A binder to this site on a bacterial HEAT repeat domain-containing protein must accommodate mixed chemistry. Exposed nonpolar side chains lie among acidic and neutral polar groups, and burying the first is favorable only if the others keep their water or find new partners. The binder is a nanobody of 126 residues. All structures and binding effects described here are computed, and however reasonable they look, none has been measured.

Target sequence: MVKVDIYRSVLRELEDWDQYLLDESCLPGPRANLELIKAVAEEGTEERFMNYLSLDSAIAPFGSAAEFLPICGVVGLGSLIAQGRVELLELLRSFSSDIRWRIREGVAIALQRIGESNIHVLLNEMAEWSEGSLLEKRSVVAALCEPKLLNHQKHINVVLQVLDKITFNIISEQNRKSNDFKILRKSLGYGWSVVVAADPEDGKKYMEKWLAHDDKDIRWIMKENLRKKRLEKMDLDWTRRWKAELGVN

Starting nanobody: QVQLQESGGGLVMTGGSLRLSCAVSGRTSNLAAMAWFRQAPGKEREFVSGMYLAVGRTYSADSVKDRFTISRDKTKNTVYLQMNSLKPEDTAVYYCAAAPYIRGGGRIDESTFTYWGQGTQVTVSS

Predicted complex (target, then binder):
């Protein structure tokens, strides 16, 4: 984007990135400066990213401007991995469970950058994370359910299989009251809508078995997806029929 | 590639004050943390006070946190240790240290630091 290029030019001429990043972070606030994060990911060094990643929640707490630096570190790690540093995927994975939700969002952005560079690296890694913790599964949903990655039917079919597996695992989850479970469930509450809209033919077939399921959390997930305008735009009659079936207004 | 030079040490009476300086030169753009350590005769080197440079957050050992303050002047590339209410047990060689990165969880200990100054003697007389 043009704004990212402007930030990149500024960073190339700055002596003190840290103060500039804190000042321009838009934190505290509802949305961090994503364009600046992308510019840092493209212009920063590995040493800078590692320094930022070392800033834990005691040092760079949730909601503070300081939180912006570890976000930049995580997305920067994604740039290094996209450039071939695949050994860093384990480090990136460790941030999927950060207590700060913006750091976890940074992991999703990093994964999407990796997928833009090499979708096969992303899909292979997400297969492993999909068998991990609730928050690792959440990262899989957040990364893969991105329209800009859903360009080829064979890749969309892999994503449908991964979503199907993660959704099935909801049924056997032992602690459904945990915050981590609710975070995963929330991501599934939009993720189906994104993937189904990208491939309506196969996507509807996968989603319909879950739409018919009577598990309370599966029903919650399906109702949330049906509320997304994305599905109405894809197929209004299909969406209204299932909304009526599940009692969604 | 980073050089650290301490100054400001000397002899001071109990209850007095002293300010140590650490001039930082070389390639300083990638430093994550700076700290002061001290070593009394016959004892192991111990952490005194540190700063996470990107966010300016500081912390100090419990024994000095009410009396010592670490600070930084970016324009002079200098880190300071202001030492107030000095006691004889503060007598030590004080070292400035710098780290290019901080590993796992942001903890600062002696192994974190790659670059060290030569030290400056502080002697507190009764």
């Amino acid at each position: 984007m043009v704004k990212v290029d402007i930030y990149r030019s500024v960073l190339r001429e700055l002596e003190d990135w840290d103060q500039y990043l804190l000042d321009e972070s838009c934190l505290p606030g509802p949305r961090a400066n994503l364009e600046l994060i992308k510019a840092v990911a493209e212009e920063g060094t590995e040493e800078r990213f590692m320094n930022y990643l070392s800033l834990d929640s005691a040092i760079a707490p949730f909601g503070s401007a300081a939180e912006f630096l570890p976000i930049c570190g995580v997305v920067g790690l994604g740039s290094l991995i996209a450039q071939g540093r695949v050994e860093l995927l384990e480090l990136l994975r460790s941030f999927s469970s950060d207590i700060r939700w913006r750091i976890r969002e940074g992991v999703a952005i990093a994964l999407q950058r990796i997928g833009e560079s090499n979708i096969h690296v992303l899909l292979n890694e997400m297969a492993e994370w999909s068998e991990g913790s609730l928050l690792e599964k959440r990262s899989v949903v957040a990364a893969l359910c991105e329209p800009k990655l859903l360009n080829h039917q064979k890749h969309i079919n892999v994503v449908l299989q991964v979503l199907d597996k993660i959704t099935f695992n909801i049924i056997s989850e032992q602690n459904r009251k945990s915050n981590d479970f609710k975070i995963l469930r929330k991501s599934l509450g939009y993720g189906w809508s994104v993937v189904v809209a990208a491939d309506p033919e196969d996507g509807k077939k996968y989603m319909e078995k879950w739409l018919a399921h009577d598990d309370k959390d599966i029903r919650w997930i399906m109702k949330e997806n049906l509320r997304k305008k994305r599905l109405e735009k894809m197929d209004l009659d299909w969406t209204r029929r299932w909304k009526a079936e599940l009692g969604v207004n | 590639q980073v050089q650290l030079q301490e100054s400001g040490g000397g002899l001071v009476m109990t209850g007095g004050s002293l300010r140590l300086s650490c001039a930082v030169s070389g390639r300083t753009s990638n430093l994550a943390a700076m700290a002061w350590f001290r070593q009394a005769p016959g004892k192991e080197r111990e952490f005194v006070s540190g700063m996470y440079l990107a966010v300016g957050r500081t912390y100090s050992a419990d024994s000095v946190k009410d009396r010592f303050t670490i600070s930084r002047d970016k324009t002079k590339n200098t880190v300071y240790l202001q030492m107030n209410s000095l006691k004889p047990e503060d007598t030590a060689v004080y070292y400035c240290a710098a780290a290019p990165y901080i590993r796992g969880g942001g903890r600062i200990d002696e192994s974190t630091f790659t670059y060290w100054g030569q030290g400056t003697q502080v002697t507190v007389s009764s």

Residues are numbered sequentially along each chain, not by an antibody scheme. In the starting model, the nanobody's CDR1 meets target E47 and N51, CDR2 meets target D18, I59 and A66, and CDR3 meets target N51 and S54. Framework K74 forms a salt bridge with target D16. All substitutions are in the nanobody, and each mutant is built on and compared with the incumbent, the best design so far.

## Mutant 1: I102F+G105A

In CDR3, I102 rests against target S54 and hydrogen-bonds to it through the backbone, while G105 grazes target S54 and D56. The pair is predicted to impair binding. The mutant cannot be placed reliably on the target. A phenyl ring may crowd the small serine, or alanine may restrict the loop, but the two effects cannot be separated.

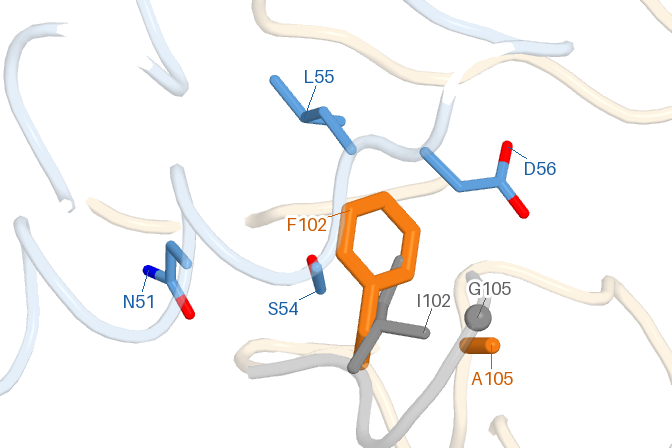
I102F+G105A near target N51, S54, L55 and D56, with old side chains in gray, new ones in orange and target residues in blue. The close-ups each come from a single predicted structure, whose polar contacts are dashed; the discussion ignores those that don't recur across predictions.

## Mutant 2: T112G

T112, in CDR3, has no lasting contact with the target. With glycine here, the nanobody is predicted to bind worse. Its placement becomes uncertain, and no lost contact explains this; an indirect effect on loop shape is possible.

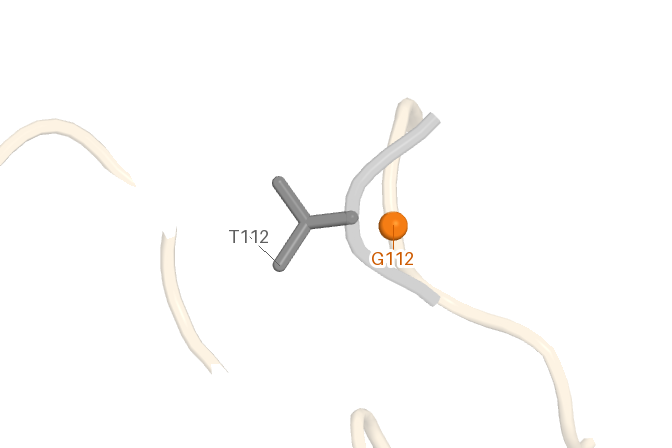
T112G, with no target residue close enough to be drawn.

## Mutant 3: N30K+G105S

N30 of CDR1 lies against target E47 and makes a backbone hydrogen bond to target N51, while G105 only brushes the target. These substitutions are predicted to impair binding. No dependable binding geometry emerges. Lysine might be expected to pair with the glutamate, but any such benefit fails to carry this combination.

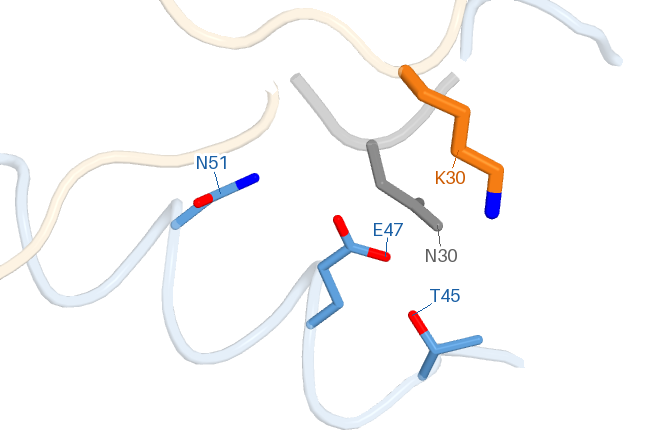
N30K beside target T45, E47 and N51.

## Mutant 4: V55L

V55 in CDR2 makes a nonpolar contact with target A66. The leucine mutant is predicted to bind worse. Its position on the target is unresolved. Leucine is also hydrophobic but reaches farther and branches later, so this spot may suit the more compact valine.

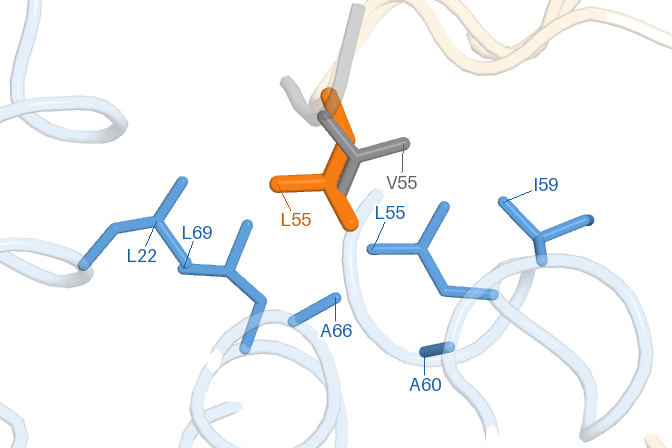
V55L among target L22, L55, I59, A60, A66 and L69.

## Mutant 5: N30G

This substitution removes the side chain that touches target E47 and changes nothing else. It is predicted to impair binding. The model no longer settles on an arrangement. Glycine can still make backbone hydrogen bonds, so the likelier causes are the lost side-chain contact and a looser CDR1.

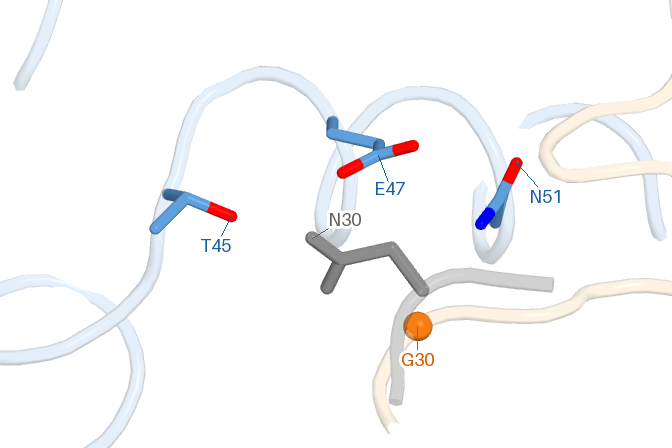
N30G beside target T45, E47 and N51.

## Mutant 6: R57H

R57 in CDR2 leans on target I59 and hydrogen-bonds to its backbone. Histidine is predicted to improve binding, and R57H becomes the incumbent. H57 keeps the packing without the hydrogen bond, and nanobody I102 gains a backbone hydrogen bond to target N51. A compact, mostly neutral ring may cover the isoleucine at less cost than a flexible, charged arginine.

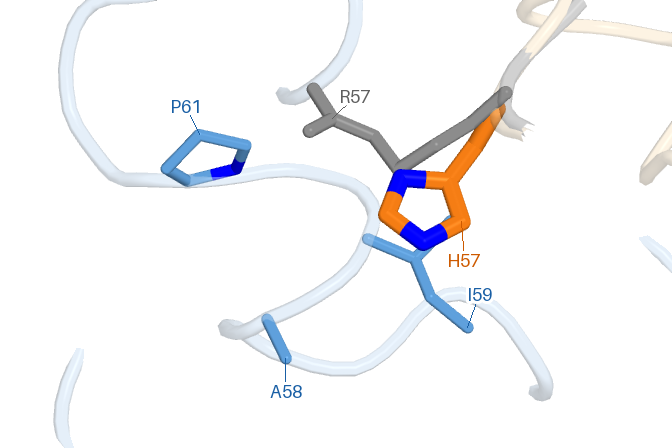
R57H beside target A58, I59 and P61.

## Mutant 7: H57T+T112G

H57 sits against target I59, whereas T112 makes no stable contact. The mutant is predicted to bind worse than the incumbent. T57 hydrogen-bonds to the I59 backbone but no longer covers that residue, and G112 stays clear of the target. The nanobody shifts, bringing Y101 against target N51 but losing the N30 hydrogen bond to target R48 and the contacts of A32 with target N51 and of its own Y52 with target L55. Packing against I59 may matter more than the hydrogen bond, although T112G could also account for the decline.

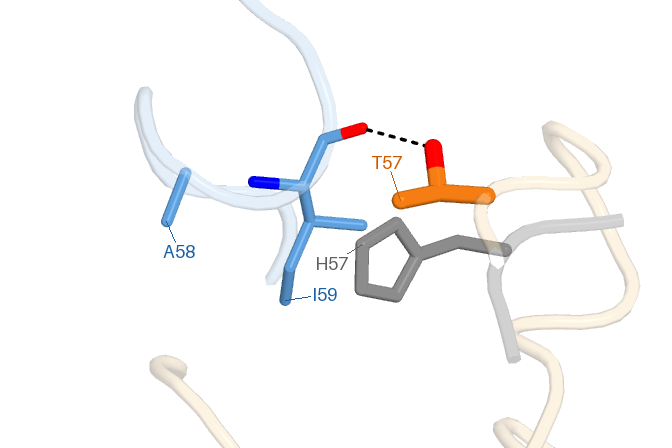
H57T beside target A58 and I59.

## Mutant 8: G105R+E110P

In the incumbent, G105 skims target L53 and S54, and E110, also in CDR3, has no persistent contact. Together the substitutions are predicted to improve binding, and both are carried forward with R57H.

Neither new residue holds a contact with the target, but the nanobody repositions. Its N30, Y52 and Y101 now lie against target E47, S54 and L53, respectively. N30 gives up its hydrogen bond to target R48, and I102 loses its backbone bond to target N51 and its packing against target S54. The gain appears indirect: proline may stiffen CDR3, and the added net positive charge may suit an acidic site. Neither substitution is tested alone.

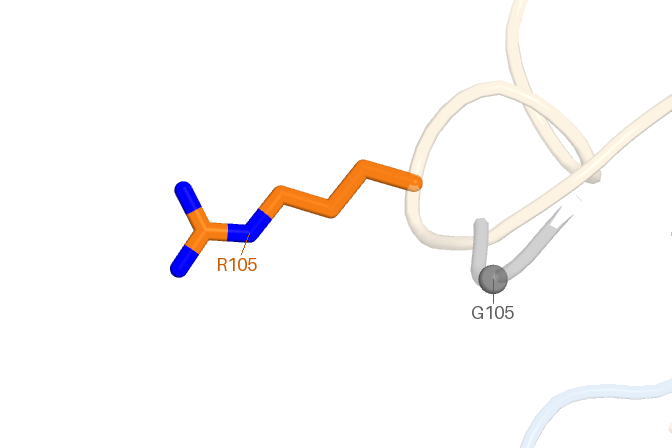
G105R, with the old binder superimposed on the new pose and no target residue close enough to be drawn.

## Mutant 9: N30T+A32H

In CDR1, N30 touches target E47 and A32 touches target N51. This pair is predicted to impair binding. H32 retains the N51 contact and adds a hydrogen bond to target S54, but T30 disengages. The nanobody moves, pulling its Y52 off target S54 and its Y101 off target L53 and S54. The new hydrogen bond probably does not repay the lost packing, though either substitution could cause the movement.

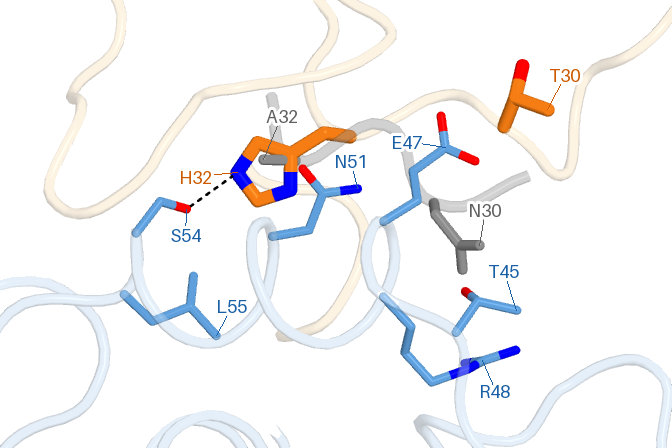
N30T+A32H near target T45, E47, R48, N51, S54 and L55.

## Mutant 10: Y101L+G104I

Y101 in CDR3 spreads across target M50, L53 and S54, and the G104 backbone hydrogen-bonds to target D56. The mutant is predicted to bind far worse. It has no well-defined placement. Leucine lacks the ring's flat face, and isoleucine may disfavor the backbone shape that glycine permits; either could be responsible.

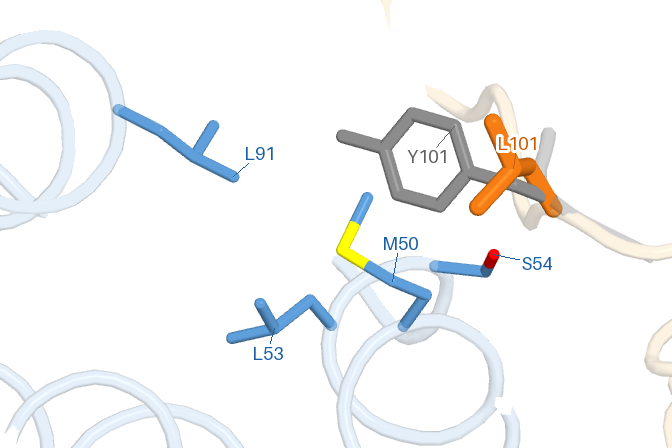
Y101L near target M50, L53, S54 and L91, with the mutant superimposed on the earlier design's pose.

## Mutant 11: Y52V

Nanobody Y52, in CDR2, spans target S54, L55 and I59. Valine is predicted to impair binding severely. V52 reaches only I59, and as the nanobody shifts, V55 leaves target L55 and Y101 leaves target L53 and S54. K74 gains a hydrogen bond to target Q19. This single substitution suggests that the tyrosine both covers the nonpolar patch and positions the neighboring loops.

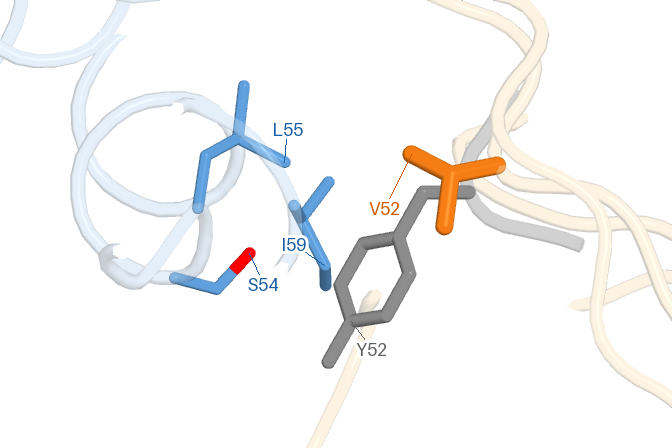
Y52V beside target S54, L55 and I59.

## Mutant 12: A54K

Nanobody A54, in CDR2, nestles against target D18. With lysine in its place, the design is predicted to bind far worse. No trustworthy complex is obtained. A salt bridge to the aspartate is conceivable, but the position probably lacks room for so long a side chain.

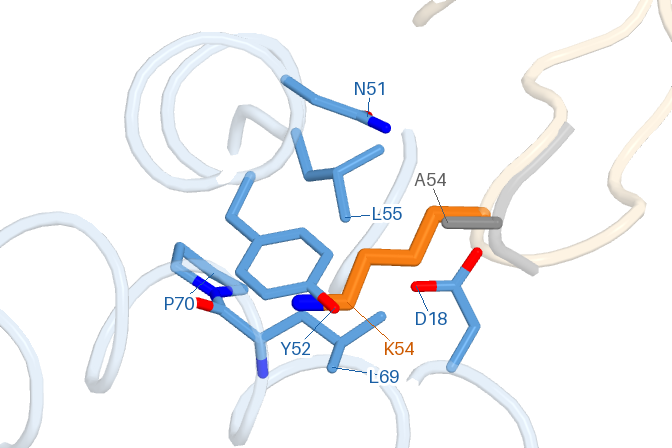
A54K near target D18, N51, Y52, L55, L69 and P70, with the mutant superimposed on the earlier design's pose.

## Mutant 13: Y52L+Y101W

Nanobody Y52 covers target S54, L55 and I59, and Y101 covers target M50, L53 and S54. Replacing both is predicted to impair binding greatly. The docking geometry is left undetermined. The result agrees with a need for the ring at position 52, so it says little about tryptophan at 101 alone.

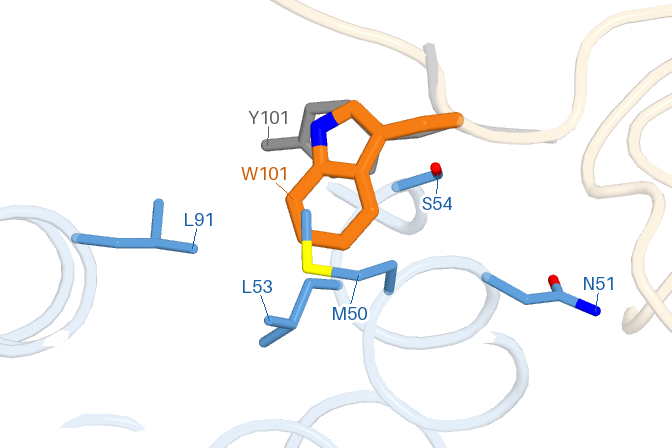
Y101W near target M50, N51, L53, S54 and L91, with the mutant superimposed on the earlier design's pose.

## Mutant 14: N30S+T112G

N30 abuts target E47, while T112 still has no regular target contact. This mutant is predicted to bind far better, and it becomes the incumbent. S30 preserves the E47 contact, G112 makes none, and R27 in CDR1 gains a salt bridge with target E47.

Serine may leave room for the arginine while retaining a contact that threonine loses and glycine has no side chain to make. N30S is never tested alone, however. T112G was predicted to impair binding in the starting design, but it may act differently in the altered CDR3, so the credit belongs to the pair.

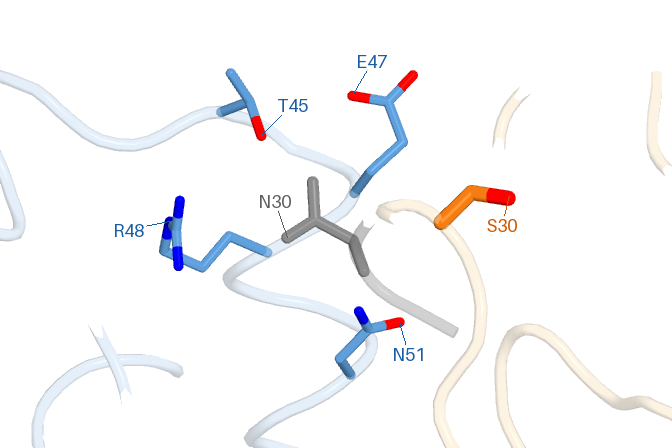
N30S beside target T45, E47, R48 and N51.

## Mutant 15: A54P+R107Y

Nanobody A54 touches target D18 and Y52, while R107 in CDR3 forms a salt bridge with target D56 and rests on target I59. The combination is predicted to impair binding sharply. The model gives no credible placement. Tyrosine cannot replace the charge pair, and proline may distort CDR2; their shares are unknown.

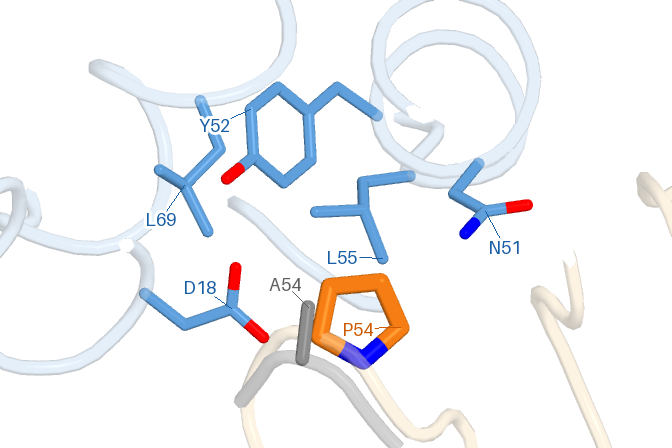
A54P near target D18, N51, Y52, L55 and L69, with the mutant superimposed on the earlier design's pose.

## Mutant 16: A54M+Y101A

Nanobody A54 fits against target D18 and Y52, and Y101 against target M50, L53 and S54. The double mutant is predicted to bind far worse. Where it sits is uncertain. Methionine may overfill one spot while alanine leaves the other uncovered, consistent with the earlier mutants at both positions.

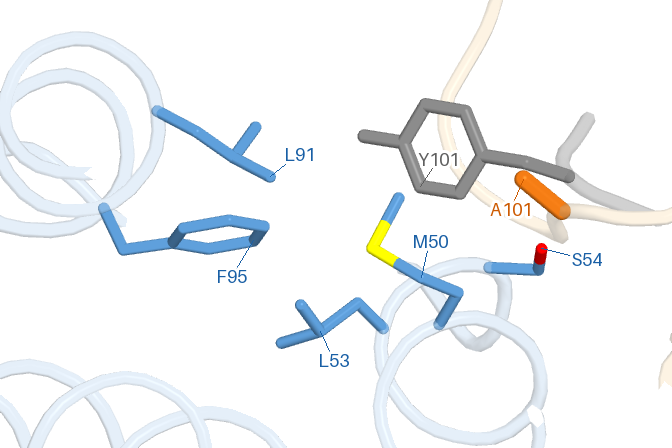
Y101A near target M50, L53, S54, L91 and F95, with the mutant superimposed on the earlier design's pose.

## The final design

The best design is mutant 14, which carries N30S+R57H+G105R+E110P+T112G. It is predicted to bind far better than the starting nanobody, and its interface is modelled with confidence.

Final nanobody: QVQLQESGGGLVMTGGSLRLSCAVSGRTSSLAAMAWFRQAPGKEREFVSGMYLAVGHTYSADSVKDRFTISRDKTKNTVYLQMNSLKPEDTAVYYCAAAPYIRGRGRIDPSGFTYWGQGTQVTVSS

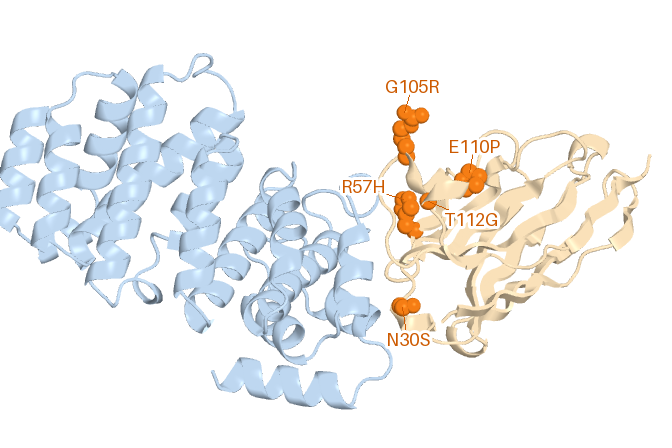
The whole final complex, with the target in pale blue, the nanobody in pale orange and the side chains that differ from the start as orange spheres.

## What the target favors

The predictions favor aromatic cover for the exposed nonpolar residues: nanobody Y52 over target S54, L55 and I59, H57 against target I59, and Y101 over target M50, L53 and S54. Positions 52 and 57 have support from single substitutions, whereas Y101 is only ever changed alongside another residue. Compact side chains are favored nearby, with alanine at nanobody position 54, valine at 55 and, at least in company with G112, serine at 30.

The final model pairs nanobody R27, K74 and R107 with target E47, D16 and D56, respectively. The backbone of nanobody S29, L31 and A32 hydrogen-bonds to target N51, that of I102 to target S54, and that of G104 to target D56. Nanobody R103 hydrogen-bonds to the target L53 backbone and contacts target S54, D56 and F95, though it lies close to the like charge of target R100.

The predictions argue against enlarging nanobody positions 54 and 55, removing the ring at 52 or the side chain at 30, adding a lysine merely because an acid is near, and trading broad packing for one hydrogen bond. Positions that make no target contact can also affect predicted binding, and are best judged in the context of the whole loop.